Interviewer: The target is a DUF5666 domain-containing protein from Chromatiaceae, possibly just one domain of it: MHAKPFLVLLLGLMPALAWGAPDLVLELDQTQRLIPSNVRYERLGNSVLISGKMVKPVEGRGRILGHAHVQVLTIDGQILAAIEVPLTNFQPSAKSPQRADFATRIDPLPVGARVIRVRYDASGRTGDAGDPP

The starting binder is a nanobody: QVQLQESGGGLVQAGGSLRLSCAASGSNVSSYTMGWYRQAPGKEREFVAGIISDGSTSYADSVKGRFTISRDNDTVYLQMNSLKPEDTAVYYCAAARQMIFFRLPRGAYWGQGTQVTVSS

A model of the two together, with the target as the first chain:
Amino acid sequence: MHAKPFLVLLLGLMPALAWGAPDLVLELDQTQRLIPSNVRYERLGNSVLISGKMVKPVEGRGRILGHAHVQVLTIDGQILAAIEVPLTNFQPSAKSPQRADFATRIDPLPVGARVIRVRYDASGRTGDAGDPP
Amino acid sequence: QVQLQESGGGLVQAGGSLRLSCAASGSNVSSYTMGWYRQAPGKEREFVAGIISDGSTSYADSVKGRFTISRDNDTVYLQMNSLKPEDTAVYYCAAARQMIFFRLPRGAYWGQGTQVTVSS
Repeated sequence: MHAKPFLVLLLGLMPALAWGAPDLVLELDQTQRLIPSNVRYERLGNSVLISGKMVKPVEGRGRILGHAHVQVLTIDGQILAAIEVPLTNFQPSAKSPQRADFATRIDPLPVGARVIRVRYDASGRTGDAGDPP
Repeated sequence: QVQLQESGGGLVQAGGSLRLSCAASGSNVSSYTMGWYRQAPGKEREFVAGIISDGSTSYADSVKGRFTISRDNDTVYLQMNSLKPEDTAVYYCAAARQMIFFRLPRGAYWGQGTQVTVSS
């Protein structure tokens, strides 16, 4: 049995300098009535898709309508973008935690973006009780 | 529908101060992100300052330390101190649910603009 001739070789092409885009840091604000959960992002060319859920951590009866608030920041905390994202696919049930979905596309992702901050925002059109359907 | 009305522009000497106001009316205006943009003759409209619904702010590098954006319910203010001739422009108020501050926002409501002229 012979070893394969190996060398394929060769072409001694030196690796080019490569810069990867830096990963974005997700900051999830857990101080509001709904808690961001399963938040993720996916880069698509020069844009980013952000998706996740808003989950009520304590069972309750009041309807809580509102928005996901998505911010894009530099590492130094400068806000580059702000987006109010509607909540969808509400699961109102007396026997399970309420939750809703959100998704948005930031197009383009601003230069210098390093942080995506996500929070529930109840300050929508109808005030403290949330938006009516 | 959101309607925006700027006021407070005018002629001022270099080193002086001016305060712009943007009165916003319409449904749910308090949930909008608000910003000031400016356009000098022959130039593209550019971001100046922005304020989001939670009171957080952002500024263009050219105005940091001299300009202050603030908000009182449906009115947004721009305090402009240490004005320079380079600050001469028409200043526009904008409101949107989505704002990428260092670019012109898509789907924004715009005011008519107020002229600021800084003489040397």

Where does it sit?

Designer: Mainly along the target's I79 to E84 stretch, largely a strand, whose backbone pairs with the binder's CDR3. CDR2 lies against the target's Q71, I79 and R119. Numbering is sequential along each chain, not an antibody scheme. Every structure and binding effect here comes from computational prediction, not measurement.

Interviewer: The first round is R97N, in CDR3. What happens?

Designer: Predicted binding is far weaker. R97 makes a backbone hydrogen bond with the target's E84, and with asparagine no reliable pose emerges. Asparagine has the same backbone groups, so arginine's reach or charge probably matters, despite the target's positive R125 nearby. The starting design stays.

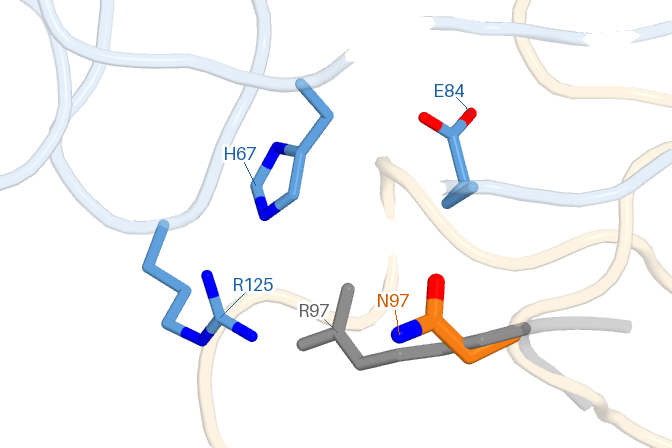
R97N laid onto the earlier pose near target H67, E84 and R125, with the old side chain gray, the new orange and target residues blue. Throughout, dashed lines are the polar contacts of just the one model drawn; the text counts only contacts that most of the models share.

Interviewer: And F101Q, in the same loop?

Designer: It is predicted to be strongly deleterious. F101 rests on the target's I79 and L80 and pairs with the L80 backbone. Glutamine leaves the placement uncertain, suggesting that this greasy patch needs a nonpolar partner.

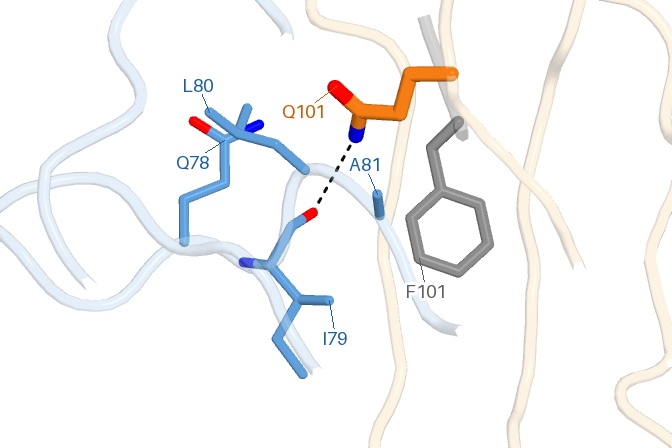
F101Q beside target I79, L80 and A81.

Interviewer: What about T33I in CDR1 with I52T and S56R in CDR2?

Designer: The trio is superior by the score and becomes the running best. T33 only grazes the target's A82, whereas isoleucine lies against A82, I83 and E84. T52 loosens the old packing on Q71 and I79, while R56 keeps I79 and hydrogen-bonds to Q71. The binder's S53 also gains a bond to E84, though its Y59 loses one to Q78. No single mutation can take the credit.

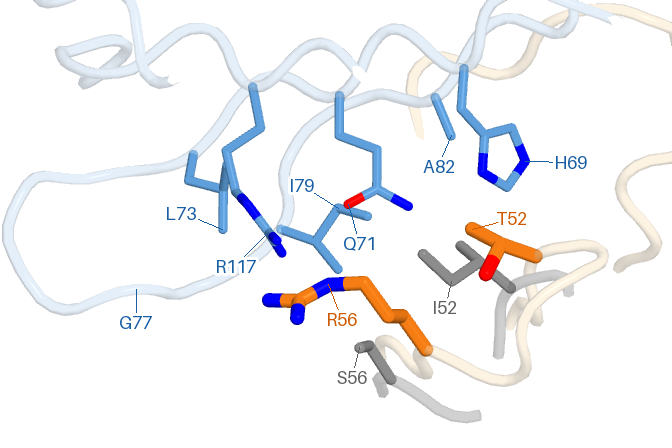
S56R and I52T near target Q71, I79 and R117.

Interviewer: Next, S27G, T52G and S53R together?

Designer: Predicted binding is weaker, so all are dropped. R53 turns serine's hydrogen bonds with the target's E84 and D121 into salt bridges. However, the glycines shed already faint contacts, the binder's D54 loses its salt bridge to R119, and R56 lets go of Q71. Those losses may outweigh the new charge pairs.

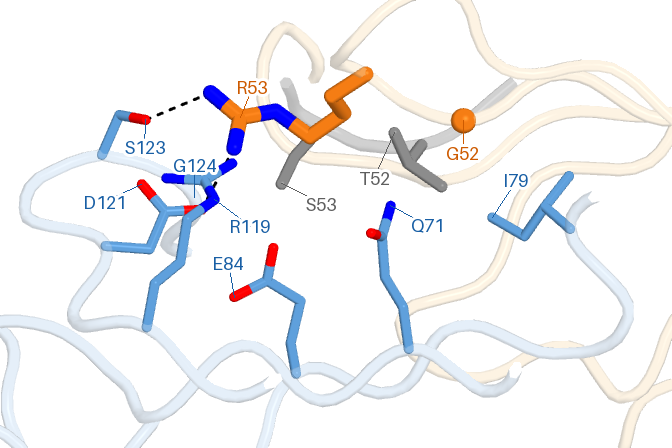
S53R and T52G among target Q71, I79, E84 and D121.

Interviewer: How does R106K do, in CDR3?

Designer: It is predicted to be neutral. Neither side chain touches the target consistently, and the charge is conserved. Arginine stays.

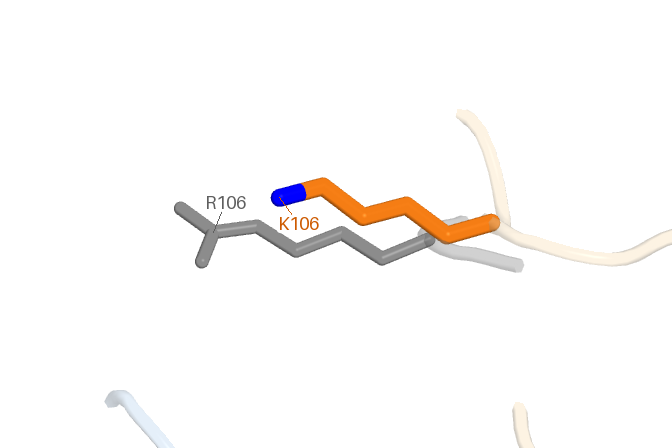
R106K, with no target residue close enough to draw.

Interviewer: And adding a hydroxyl with F101Y?

Designer: That is far inferior by the score. Phenylalanine sits against the target's I79, A81 and A82, but tyrosine yields no dependable pose. Taken with glutamine, this suggests the spot tolerates polar groups poorly, even on a ring.

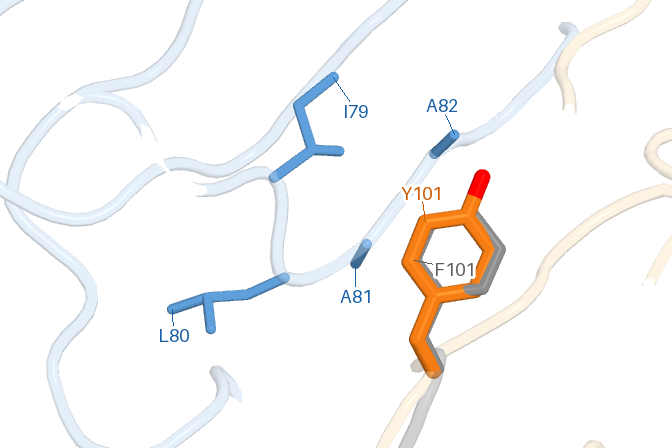
F101Y beside target I79, L80, A81 and A82.

Interviewer: What does S53E do?

Designer: It weakens predicted binding. Serine hydrogen-bonds to the target's E84 and D121. Glutamate bonds to H69 instead and brings its negative charge close to D121, a likely source of repulsion. The binder's R97 also trades its backbone bond with E84 for a salt bridge.

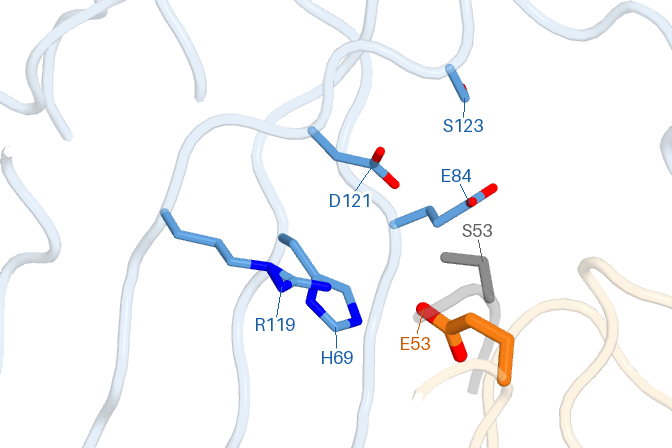
S53E near target H69, E84 and D121.

Interviewer: Back in CDR3, what about Q98M?

Designer: It is predicted to be beneficial and joins the running best. Both side chains lie on the target's I83, so the partner is unchanged. Methionine presumably suits that hydrocarbon surface better than a polar amide does.

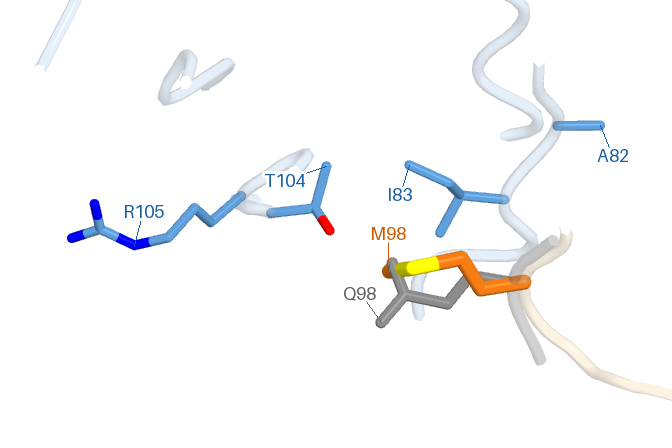
Q98M beside target A82, I83, T104 and R105.

Interviewer: And R56F, in CDR2?

Designer: The variant is inferior by the score. Arginine hydrogen-bonds to the target's Q71 and covers L73 and I79. Phenylalanine keeps I79 and meets R119, but cannot make that bond, and the binder's D54 loses Q71 too. The polar link seems worth more than removing a positive charge near the target's R117.

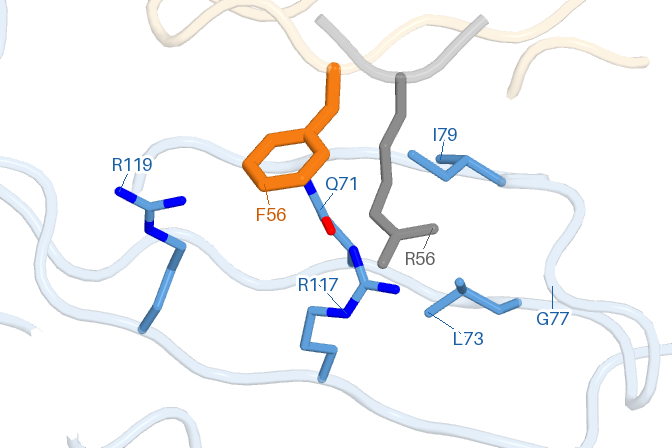
R56F among target Q71, L73, I79, R117 and R119.

Interviewer: What follows from removing a ring with F102G?

Designer: Predicted binding is stronger, and this becomes the running best. By now F102 only brushes the target's Q78, I79 and L80, and glycine makes no lasting contact. Elsewhere, the binder's D54 settles against H69, and R97 against H67 while losing a salt bridge to D131. Glycine may let the loop relax, but the contacts alone don't explain the gain.

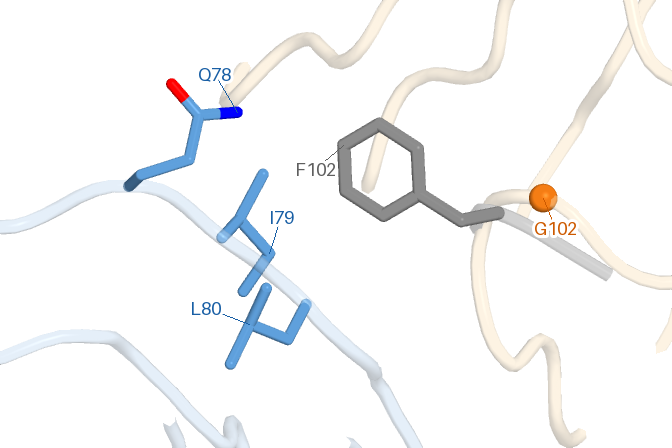
F102G near target Q78, I79 and L80.

Interviewer: And G107V, further along CDR3?

Designer: The mutation is predicted to be severely deleterious. G107 just skims the target's P132, yet valine leaves no trustworthy pose. The loop may need a backbone shape that favors glycine, or lack room for a branched side chain.

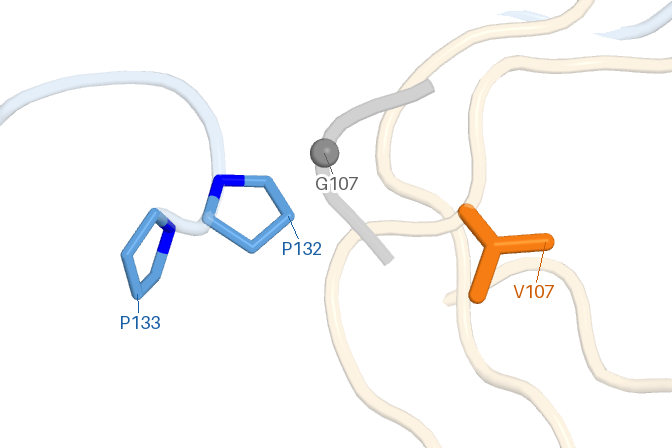
G107V laid onto the earlier pose beside target P132 and P133.

Interviewer: What about S53R on its own?

Designer: Predicted binding hardly moves, so serine stays. Arginine replaces the hydrogen bond to the target's E84 with packing, forms a salt bridge with D121 and bonds to S123. Those links may only repay the cost of confining a long, charged side chain. It also hints that the glycines caused the earlier triple's decline, though the background differs.

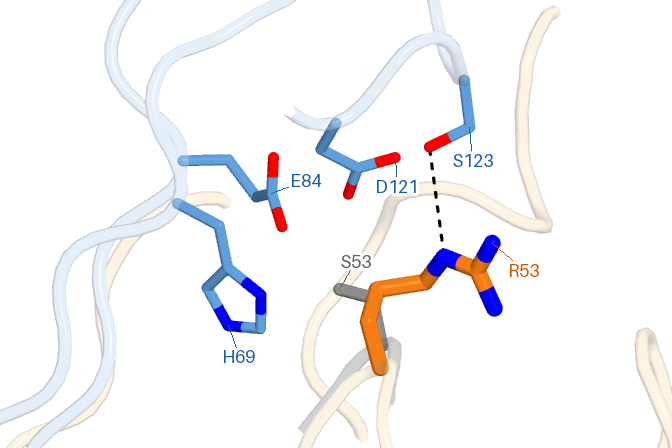
S53R near target E84, D121 and S123.

Interviewer: In CDR1, how does N28T fare?

Designer: It comes out about level by the score and isn't kept. Asparagine touches the target's G124 and hydrogen-bonds to D128, while threonine scarcely reaches that loop. New contacts from the binder's S27 and Y109 to A129 may compensate.

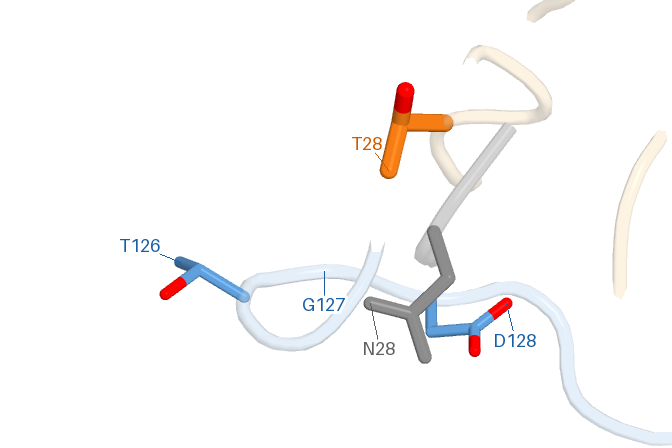
N28T near target T126, G127 and D128, with the old binder laid onto the new pose.

Interviewer: And I100Y, in CDR3?

Designer: It is predicted to be deleterious. Isoleucine fits against the target's A81, P108 and P110. Tyrosine keeps these, reaches I106 and hydrogen-bonds to the D107 backbone, while the binder's T52 slips off I79. The bulkier ring might shift the binder, but the contacts give no clear cause.

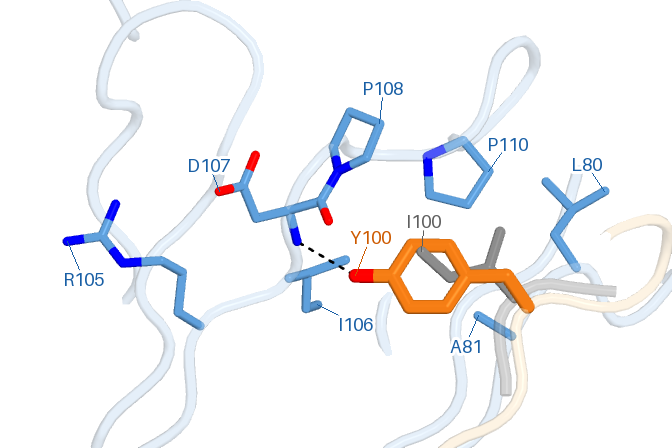
I100Y among target A81, I106, D107, P108 and P110.

Interviewer: What about S31N, in CDR1?

Designer: The predicted effect is neutral, so serine remains. It rests on the target's S123, and asparagine adds hydrogen bonds to S123 and H67. These may simply replace bonds to water.

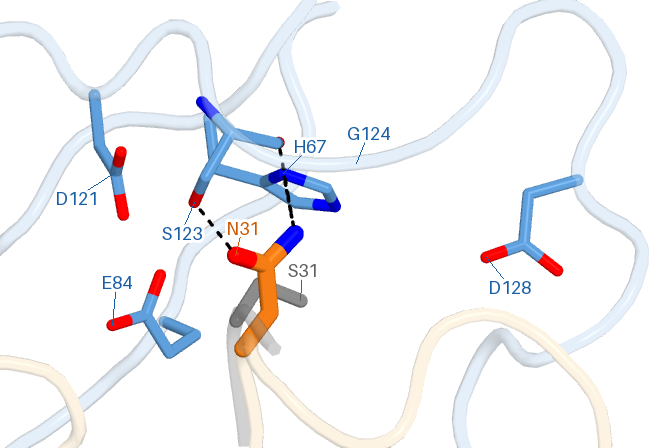
S31N near target H67, S123 and G124.

Interviewer: Which design is best overall?

Designer: The one carrying T33I, I52T, S56R, Q98M and F102G, with a confidently modelled interface and far stronger predicted binding than the start: QVQLQESGGGLVQAGGSLRLSCAASGSNVSSYIMGWYRQAPGKEREFVAGITSDGRTSYADSVKGRFTISRDNDTVYLQMNSLKPEDTAVYYCAAARMMIFGRLPRGAYWGQGTQVTVSS

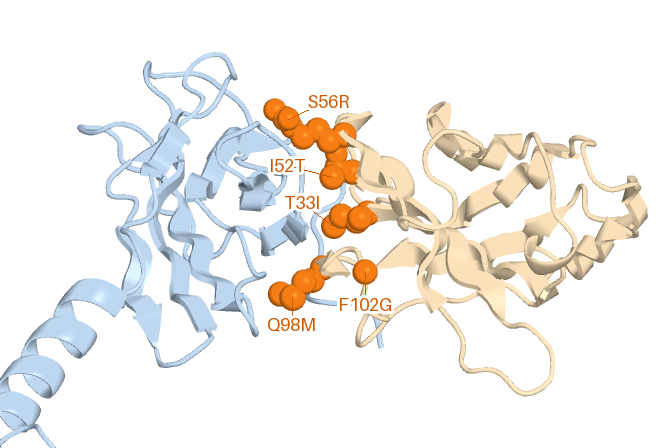
The whole final complex, with the target pale blue, the binder pale orange and side chains that differ from the start as orange spheres.

Interviewer: So what does this target want from a binder?

Designer: The predictions favor a CDR3 that pairs its backbone, through binder positions 97, 99 and 101, with the target's E84, A82 and L80. Around that pairing they favor nonpolar side chains: M98 on the target's I83, I100 against A81, P108 and P110, and F101 over I79 to A81. I33 fits this pattern, though it is never tested alone.

They also favor arginine at binder position 97, which finally reaches the target's H67 and D128, and at 56, where it combines packing with a bond to Q71. Glycine is preferred at 102 and 107, and serine suffices at 53.

They disfavor polar groups at binder position 101, tyrosine at 100, asparagine at 97, phenylalanine at 56, valine at 107 and a negative charge at 53. Extra polar contacts from 31 or 53 bring no predicted gain by themselves.